The target is a hemagglutinin/amebocyte aggregation factor-like protein from the European anchovy, Engraulis encrasicolus, or possibly one domain of it. Its binding site combines exposed strands with neighboring loops.

Target sequence: MPRPSDTDGSSAKRTKRHVNSFNGYFYAVCPSGQTISRISSYHSNAYEDRRFSFSCKSTFSSTPTCTGSGYVNSFNGVLSYTCPSNYVMSGVASYHNNYYQDRRFYIRCCRAPGHYHHSCRWTPWVNYYEEYFNWYVPNYNYLAGVYSIHHNSPQDRRFRFLYCAKY

Starting design, a 64-residue minibinder: MEKEIEEVVEKFENSPKIKLVFPLKDKDGISRYYLRKSDDPEDNFIAIYKVSKEEFEKLAEKLK

Predicted structure:
Amino acid sequence: MPRPSDTDGSSAKRTKRHVNSFNGYFYAVCPSGQTISRISSYHSNAYEDRRFSFSCKSTFSSTPTCTGSGYVNSFNGVLSYTCPSNYVMSGVASYHNNYYQDRRFYIRCCRAPGHYHHSCRWTPWVNYYEEYFNWYVPNYNYLAGVYSIHHNSPQDRRFRFLYCAKY
Amino acid sequence: MEKEIEEVVEKFENSPKIKLVFPLKDKDGISRYYLRKSDDPEDNFIAIYKVSKEEFEKLAEKLK
């Protein structure tokens, strides 16, 4: 059975802020010049949906240029998105559909002069179906993409992330 | 629509307000949003939620 693990032993902190309610639309955006440094998520069998949480880190010293992907996946479809070259993921929007019991995702990516990627790598799967995950972008690396598959039996998704080093 | 939300974020990301509500018009009518900033460095993202008209009105009154 998956275990909720947000803020174990930190009940005094009201900082475990999942962006969304179950079934709810959300858009999580890093402040200007910051990019995503952590993604966590847990699943509910009752809602057949996930809640997400994010952290951000300072990334750009100058005003970034940003772009949005549009909604990338169809319901039940593969989510596969890589930011344009030298862009870093800086926001995620998503909405849920109760008929498909799945989510579509919109990815915001940003770049600024002086930030150039190399040695991009995909994680292994960060979760099994119905499993909580809490994934940090490795130190000195930047999140540049996401891959996710849906399975009807658990009505859930597994995730992999693309991360890149910086010159 | 996300682009219009992003414009609101840019306008208010440095604001001392940590919560606000705003409507956006689109071709399908009015959508209503709630923007929240956390002052916790561990959860330092800006969150935007879509809310019902009833939730919007309650939040607008509370946040005055």

The binder's third strand pairs with the target's backbone at Tyr27 and Val29. Its first helix lies over the target's Tyr25, Tyr27, Tyr71 and Tyr106, while a binder loop reaches the target's Arg17, Val19 and Phe54. All structures and outcomes here are model predictions, and experiments might show otherwise.

Each variant is compared with the working design, the best so far. Substitutions are always in the binder.

## Variant 1

Problem: Should tyrosine in place of Glu2 go into the affinity-maturation round?

Solution: No; it is predicted to undermine binding severely. Glu2, in the first helix, hydrogen-bonds to the target's Tyr25 and Tyr71 and rests against Tyr27 and Tyr106. The variant has no reliable docking position, perhaps because a bulky ring cannot replace a carboxylate among these tyrosine hydroxyls.

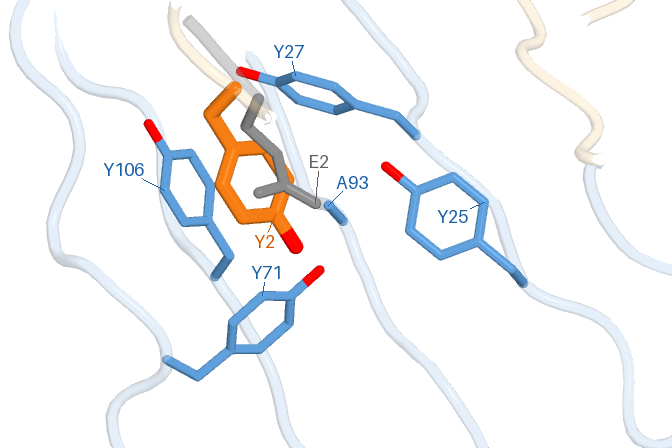
Tyrosine (orange) in place of Glu2 (gray), overlaid on the earlier pose, with the target's Tyr25, Tyr27, Tyr71 and Tyr106 in blue. Here and below, any dashes link polar atoms that lie close in one sampled model; the text counts only contacts that most of the models share.

## Variant 2

Problem: Gain, loss or no change from glutamate in place of Arg36 and proline in place of Asn44?

Solution: A large predicted loss. Arg36, in the second strand, only grazes the target's Arg17 and His18. Asn44, in the loop, hydrogen-bonds to the target's Gln34 and Cys56 backbone, bonds a proline side chain cannot make. No convincing complex emerges, and neither substitution can be blamed alone.

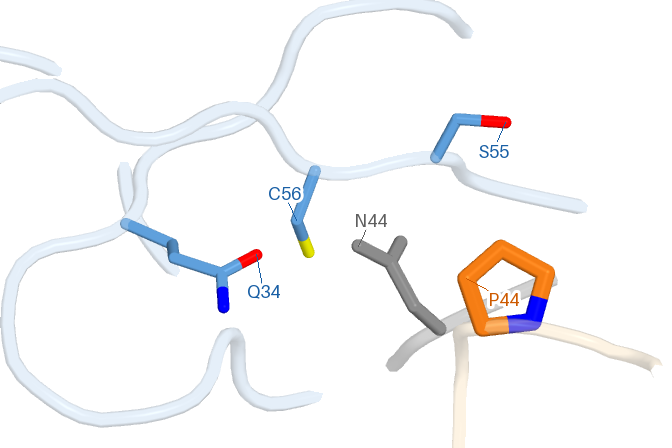
Proline in place of Asn44, overlaid on the earlier pose near the target's Gln34, Ser55 and Cys56.

## Variant 3

Problem: Hypothetically, would isoleucine in place of Glu2 and glutamine in place of Phe45 make binding worse or better?

Solution: Much worse, by prediction. Isoleucine cannot make Glu2's hydrogen bonds, and glutamine replaces a loop ring that sits against the target's hydrophobic Val19 and Phe54. Either could explain why the binder is no longer placed with confidence.

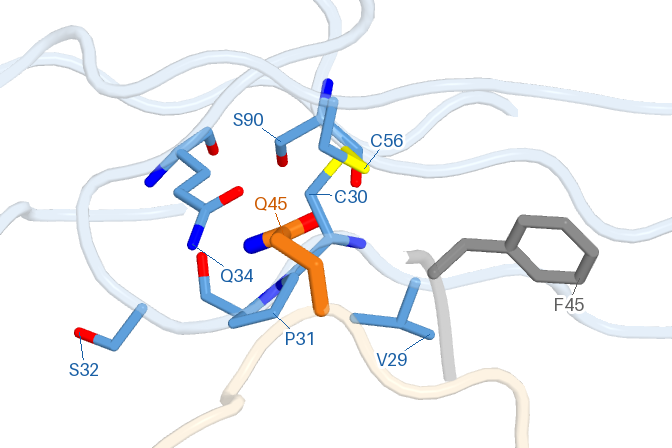
Glutamine in place of Phe45, overlaid on the earlier pose, with target residues including Val29, Pro31 and Cys56.

## Variant 4

Problem: Should lysine in place of Glu2 and tryptophan in place of Ile48 go into affinity maturation?

Solution: No; predicted binding falls sharply. Lysine reverses the charge at position 2. Ile48, in the third strand, pairs with the backbone of the target's Tyr27 and touches its ring, where tryptophan may be too large. The docking becomes uncertain, and the two effects cannot be separated.

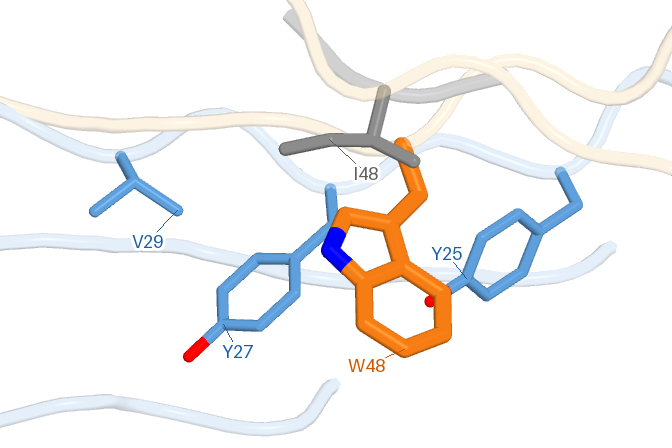
Tryptophan in place of Ile48, overlaid on the earlier pose beside the target's Tyr25, Tyr27 and Val29.

## Variant 5

Problem: Gain, loss or no change from isoleucine in place of Asn44?

Solution: A large modelled loss, with no dependable pose. Isoleucine is close to asparagine in size but branched and nonpolar, suggesting that the loop needs the amide's hydrogen bonds to the target's Gln34 and Cys56.

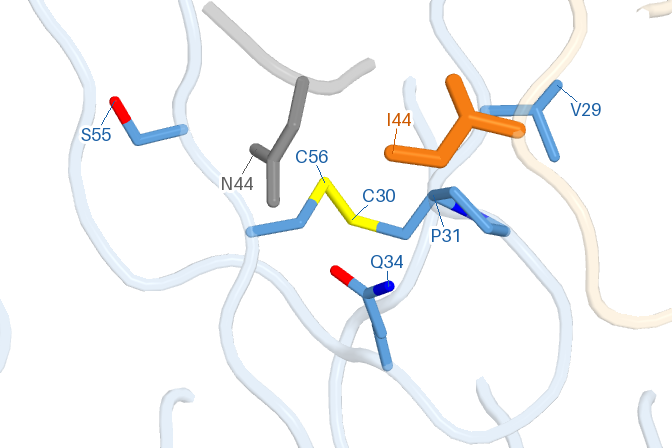
Isoleucine in place of Asn44, overlaid on the earlier pose near the target's Gln34, Ser55 and Cys56.

## Variant 6

Problem: Would glutamine in place of Asp40 and threonine in place of Asn44 make binding worse or better?

Solution: Far worse, the model predicts, and no clear arrangement emerges. Asp40, in the loop, merely brushes the target's Thr15. Threonine is polar but may be too short to reproduce Asn44's bonds. That fits the earlier results at position 44, though Gln40 could contribute.

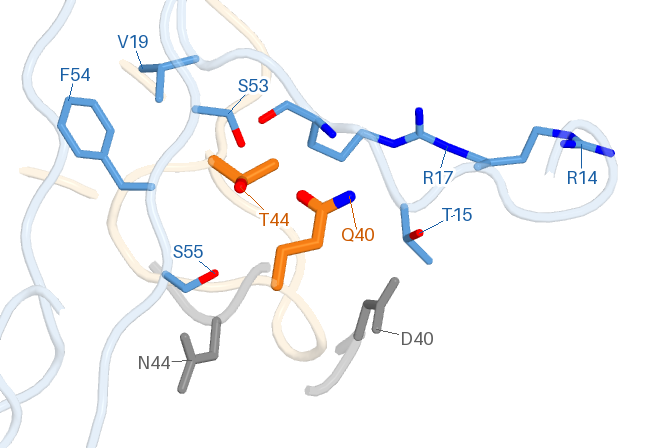
Threonine in place of Asn44 and glutamine in place of Asp40, overlaid on the earlier pose near the target's Thr15, Arg17 and Ser55.

## Variant 7

Problem: Should glutamine in place of Tyr49 go into affinity maturation?

Solution: Yes; it is predicted to boost binding, and it joins the working design. Tyr49, in the third strand, touches the target's Val19 and hydrogen-bonds to its backbone. Glutamine keeps only the touch. The binder's Ala47 now meets the target's Val19 and its Ile5 meets Tyr25, while its Glu6 loses a bond to Tyr106. The slimmer side chain may let the surfaces settle together.

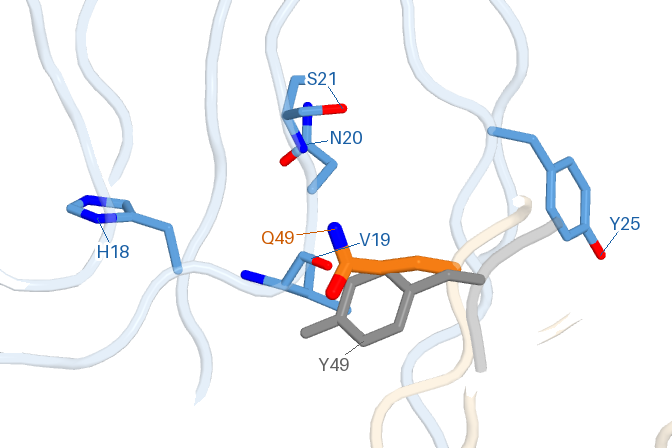
Glutamine in place of Tyr49 beside the target's His18, Val19 and Asn20.

## Variant 8

Problem: Gain, loss or no change from glutamate in place of Asp43?

Solution: A predicted gain, carried forward alongside Gln49. Both acids lie against the target's Lys16 and Arg17, hydrogen-bond to the Arg17 backbone and form a salt bridge with Arg38. The binder's Asp39 gains a salt bridge to the target's Arg17. Extra reach may ease the loop's fit to this basic patch, but position 43's own contacts do not explain the gain.

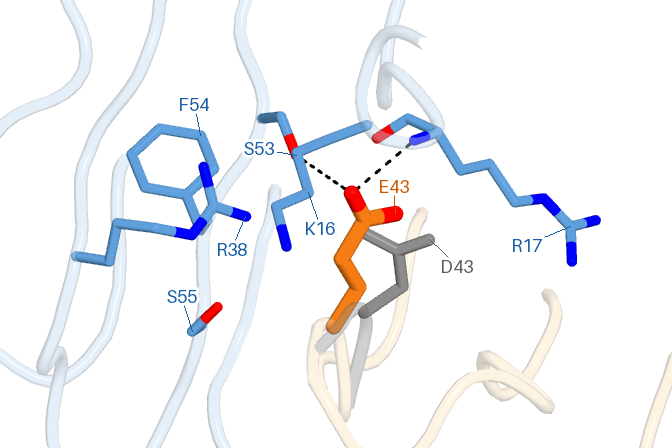
Glutamate in place of Asp43 near the target's Lys16, Arg17 and Arg38.

## Variant 9

Problem: Would tyrosine in place of Glu42 make binding worse or better?

Solution: Much worse, by prediction. Glu42, in the loop, forms a salt bridge with the target's Lys16. Tyrosine gives that up, though its backbone keeps a bond to the target's Ser55 and adds one to Arg38. Negative charge probably suits this patch better than a neutral ring.

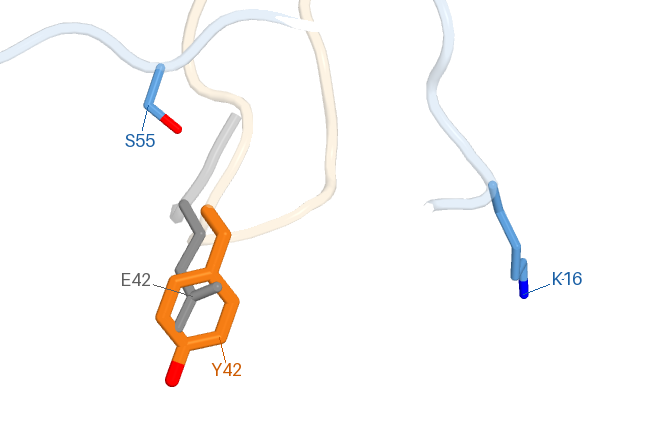
Tyrosine in place of Glu42 near the target's Lys16 and Ser55.

## Variant 10

Problem: Should methionine in place of Glu2 and leucine in place of Lys50 go into affinity maturation?

Solution: No; together they are expected to weaken binding greatly. Methionine still touches the target's Tyr27 and Tyr106 but lacks the bonds to Tyr25 and Tyr71. Leucine, in the third strand, meets the target's Tyr25 as lysine did. The missing bonds look the likelier cause, but this pair cannot establish that.

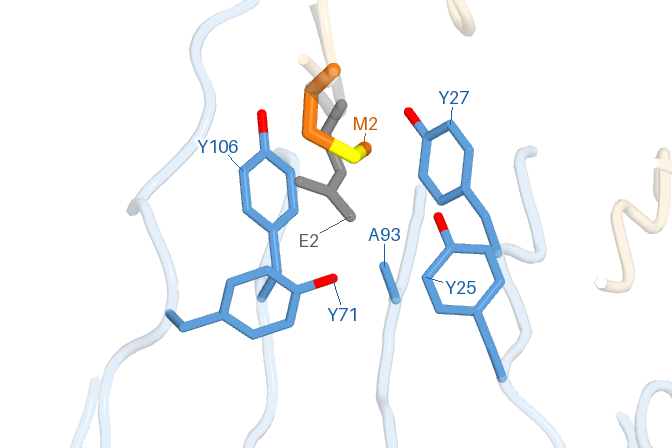
Methionine in place of Glu2 among the target's Tyr25, Tyr27, Tyr71 and Tyr106.

## Variant 11

Problem: Gain, loss or no change from phenylalanine in place of Lys50?

Solution: A large computed loss. Phenylalanine still contacts the target's Tyr25, but the binder's Ile5 and Tyr33 no longer do. A rigid ring may crowd out neighbors that flexible lysine accommodates.

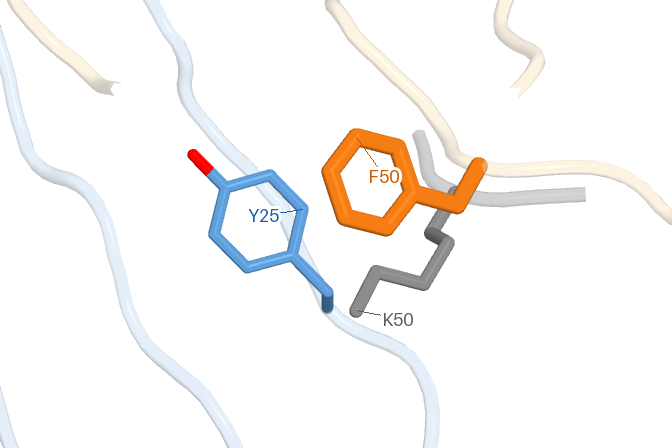
Phenylalanine in place of Lys50 beside the target's Tyr25.

## Variant 12

Problem: Would leucine in place of Glu13 make binding worse or better?

Solution: Far worse, the model predicts. Glu13, in the first helix, lies against the target's Pro31 and Ser32 and hydrogen-bonds to the Ser32 backbone. Leucine touches the target's Val29 and Pro31 instead. The binder's Val9 also reaches the target's Val29, and its Gln49 bonds to the Val19 backbone, but these apparently cannot replace the polar anchor.

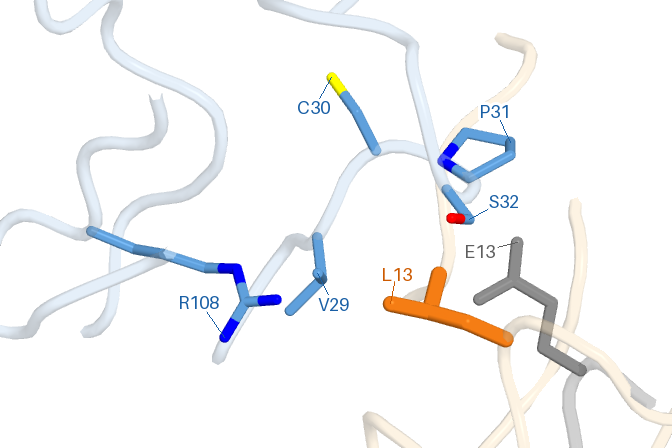
Leucine in place of Glu13 near the target's Val29, Pro31 and Ser32.

## Variant 13

Problem: Should methionine in place of Glu2, on its own, go into affinity maturation?

Solution: No; predicted binding drops steeply. Methionine touches the target's Tyr25, Tyr27, Tyr71, Ala93 and Tyr106 but makes none of glutamate's hydrogen bonds. The binder's Glu13 also loses its bond to the target's Ser32, and its Asp39 loses the salt bridge to Arg17. Filling this space is apparently not enough, even with new packing on the target's Val29.

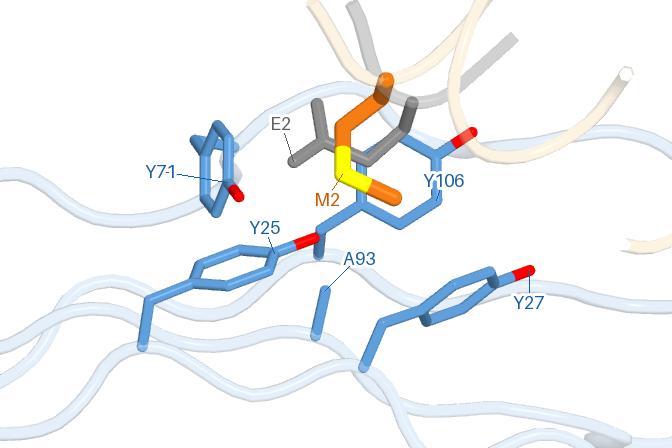
Methionine in place of Glu2 with the target's Tyr25, Tyr71, Ala93 and Tyr106.

## Variant 14

Problem: Gain, loss or no change from lysine in place of Arg36 and glutamine in place of Phe45?

Solution: A large predicted loss. In the working design, Arg36 bonds to the backbone of the target's His18, and Phe45 nestles against Val19, Ala28 and Phe54. Neither replacement keeps a stable contact. The binder shifts, and its Asn44 loses the bond to the target's Gln34. Removing the ring is a plausible cause, though it is not isolated.

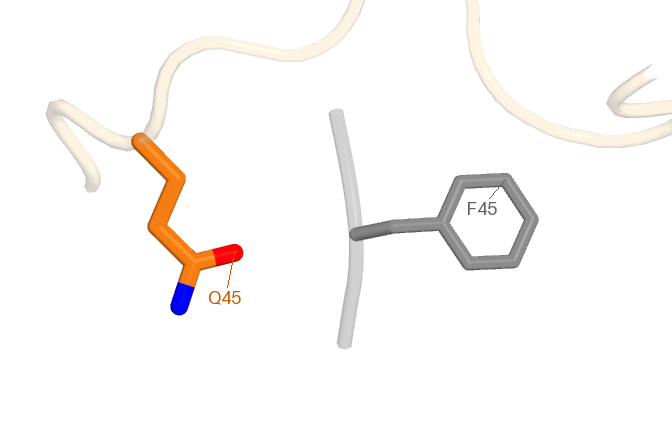
Glutamine in place of Phe45, with the old binder overlaid on the new pose and no target residue near enough to draw.

## Variant 15

Problem: Would glutamate in place of Arg36 and tyrosine in place of Phe45 make binding worse or better?

Solution: Better, by prediction, and both enter the working design. Tyrosine keeps the ring against the target's Val19, Ala28 and Phe54, and adds hydrogen bonds to the Arg17 and Val19 backbone. Glu36 gives up the bond to the target's His18 but bonds through its own backbone to Arg17, as do the binder's Glu43 and Tyr45. The binder's Gln49 gains a bond to the target's Val19, while Asp39's salt bridge and Ala47's contact disappear.

Neither substitution earns sole credit. Glu36's presence here does suggest that proline was the trouble in variant 2.

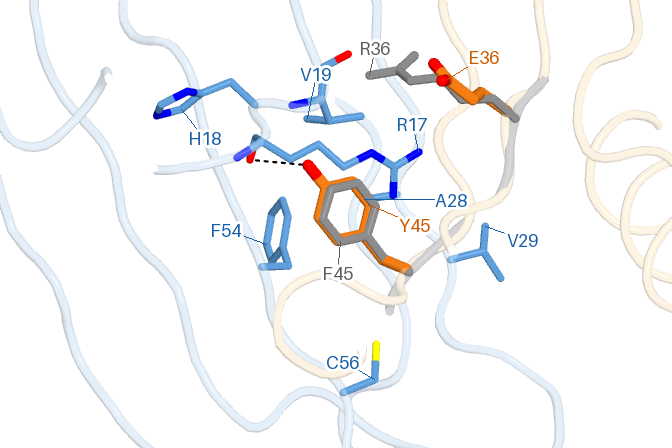
Tyrosine in place of Phe45 and glutamate in place of Arg36 near the target's Arg17, Val19, Ala28 and Phe54.

## Variant 16

Problem: With Glu36 and Tyr45 present, should methionine in place of Glu2 go into affinity maturation?

Solution: No; it is predicted to weaken binding, though less drastically than before. Methionine touches the target's Tyr27, Ala93 and Tyr106 but again forfeits the bonds to Tyr25 and Tyr71. The binder's Ile5 also leaves the target's Tyr25. The added loop bonds may cushion the loss.

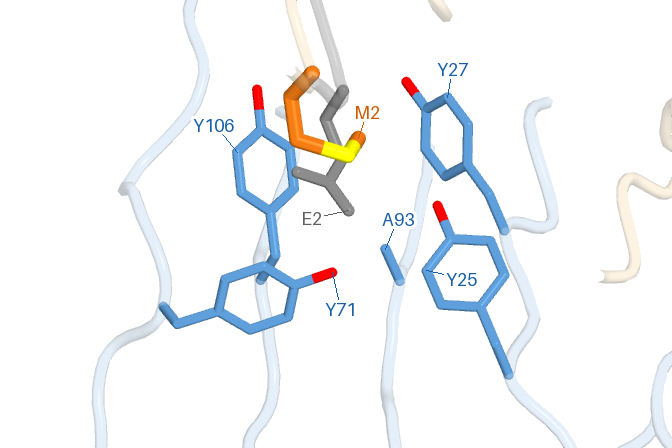
Methionine in place of Glu2 near the target's Tyr25, Tyr27, Tyr71 and Tyr106.

## Variant 17

Problem: Gain, loss or no change from glutamine in place of Tyr33?

Solution: A large predicted loss. Tyr33, in the second strand, leans on the target's Tyr25, and with glutamine the model finds no trustworthy pose. The ring may support both that contact and the binder's own fold.

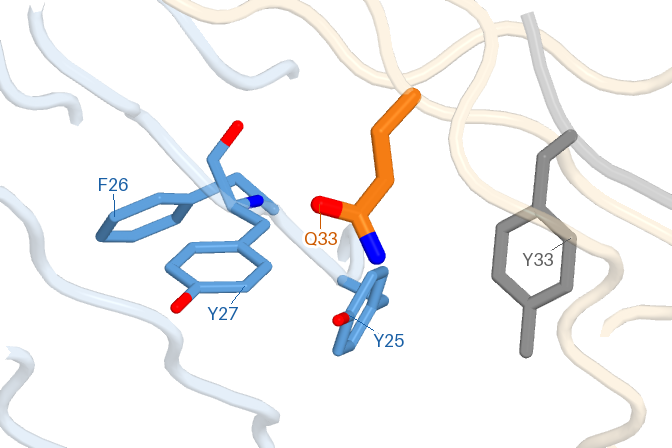
Glutamine in place of Tyr33, overlaid on the earlier pose near the target's Tyr25, Phe26 and Tyr27.

## What the target wants

The best design carries Glu36, Glu43, Tyr45 and Gln49. It is predicted to bind far better than the start, with a confidently modelled interface.

Final sequence: MEKEIEEVVEKFENSPKIKLVFPLKDKDGISRYYLEKSDDPEENYIAIQKVSKEEFEKLAEKLK

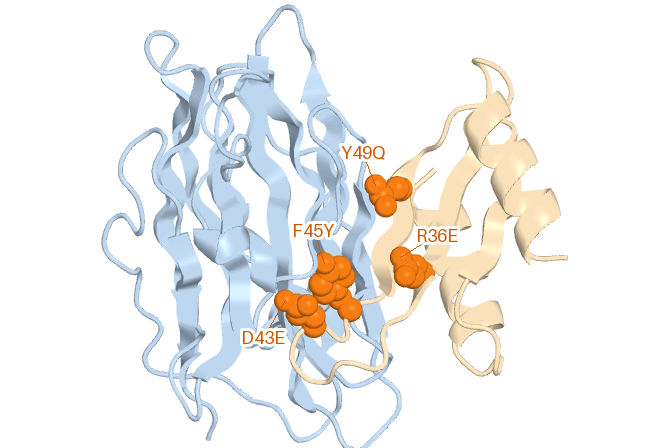
The final complex, with the target pale blue, the binder pale orange and the changed side chains as orange spheres.

At the target's tyrosine cluster, the predictions favor a binder with Glu2 to hydrogen-bond to Tyr25 and Tyr71, and with an aromatic residue at 33 and flexible lysine at 50 against Tyr25. Glu13 anchors the same helix as Glu2 to the target's Ser32. The binder's Ile5, Glu6 and strand-pairing Ile46 and Ile48 remain in the interface, though none was varied alone.

In the binder's loop, they favor glutamate at 42 and 43 near the target's basic patch, and asparagine at 44 for the target's Gln34 and Cys56. Around the target's Arg17 and Val19, they favor a hydrogen-bonding ring at 45, tested together with Glu36, and glutamine over tyrosine at 49.

They argue against hydrophobic replacements for the binder's Glu2, Glu13 and Asn44, against rings at 42 or 50, and against removing the ring at 33 or, probably, 45. On this target, extra nonpolar contact is not predicted to make up for a lost polar anchor.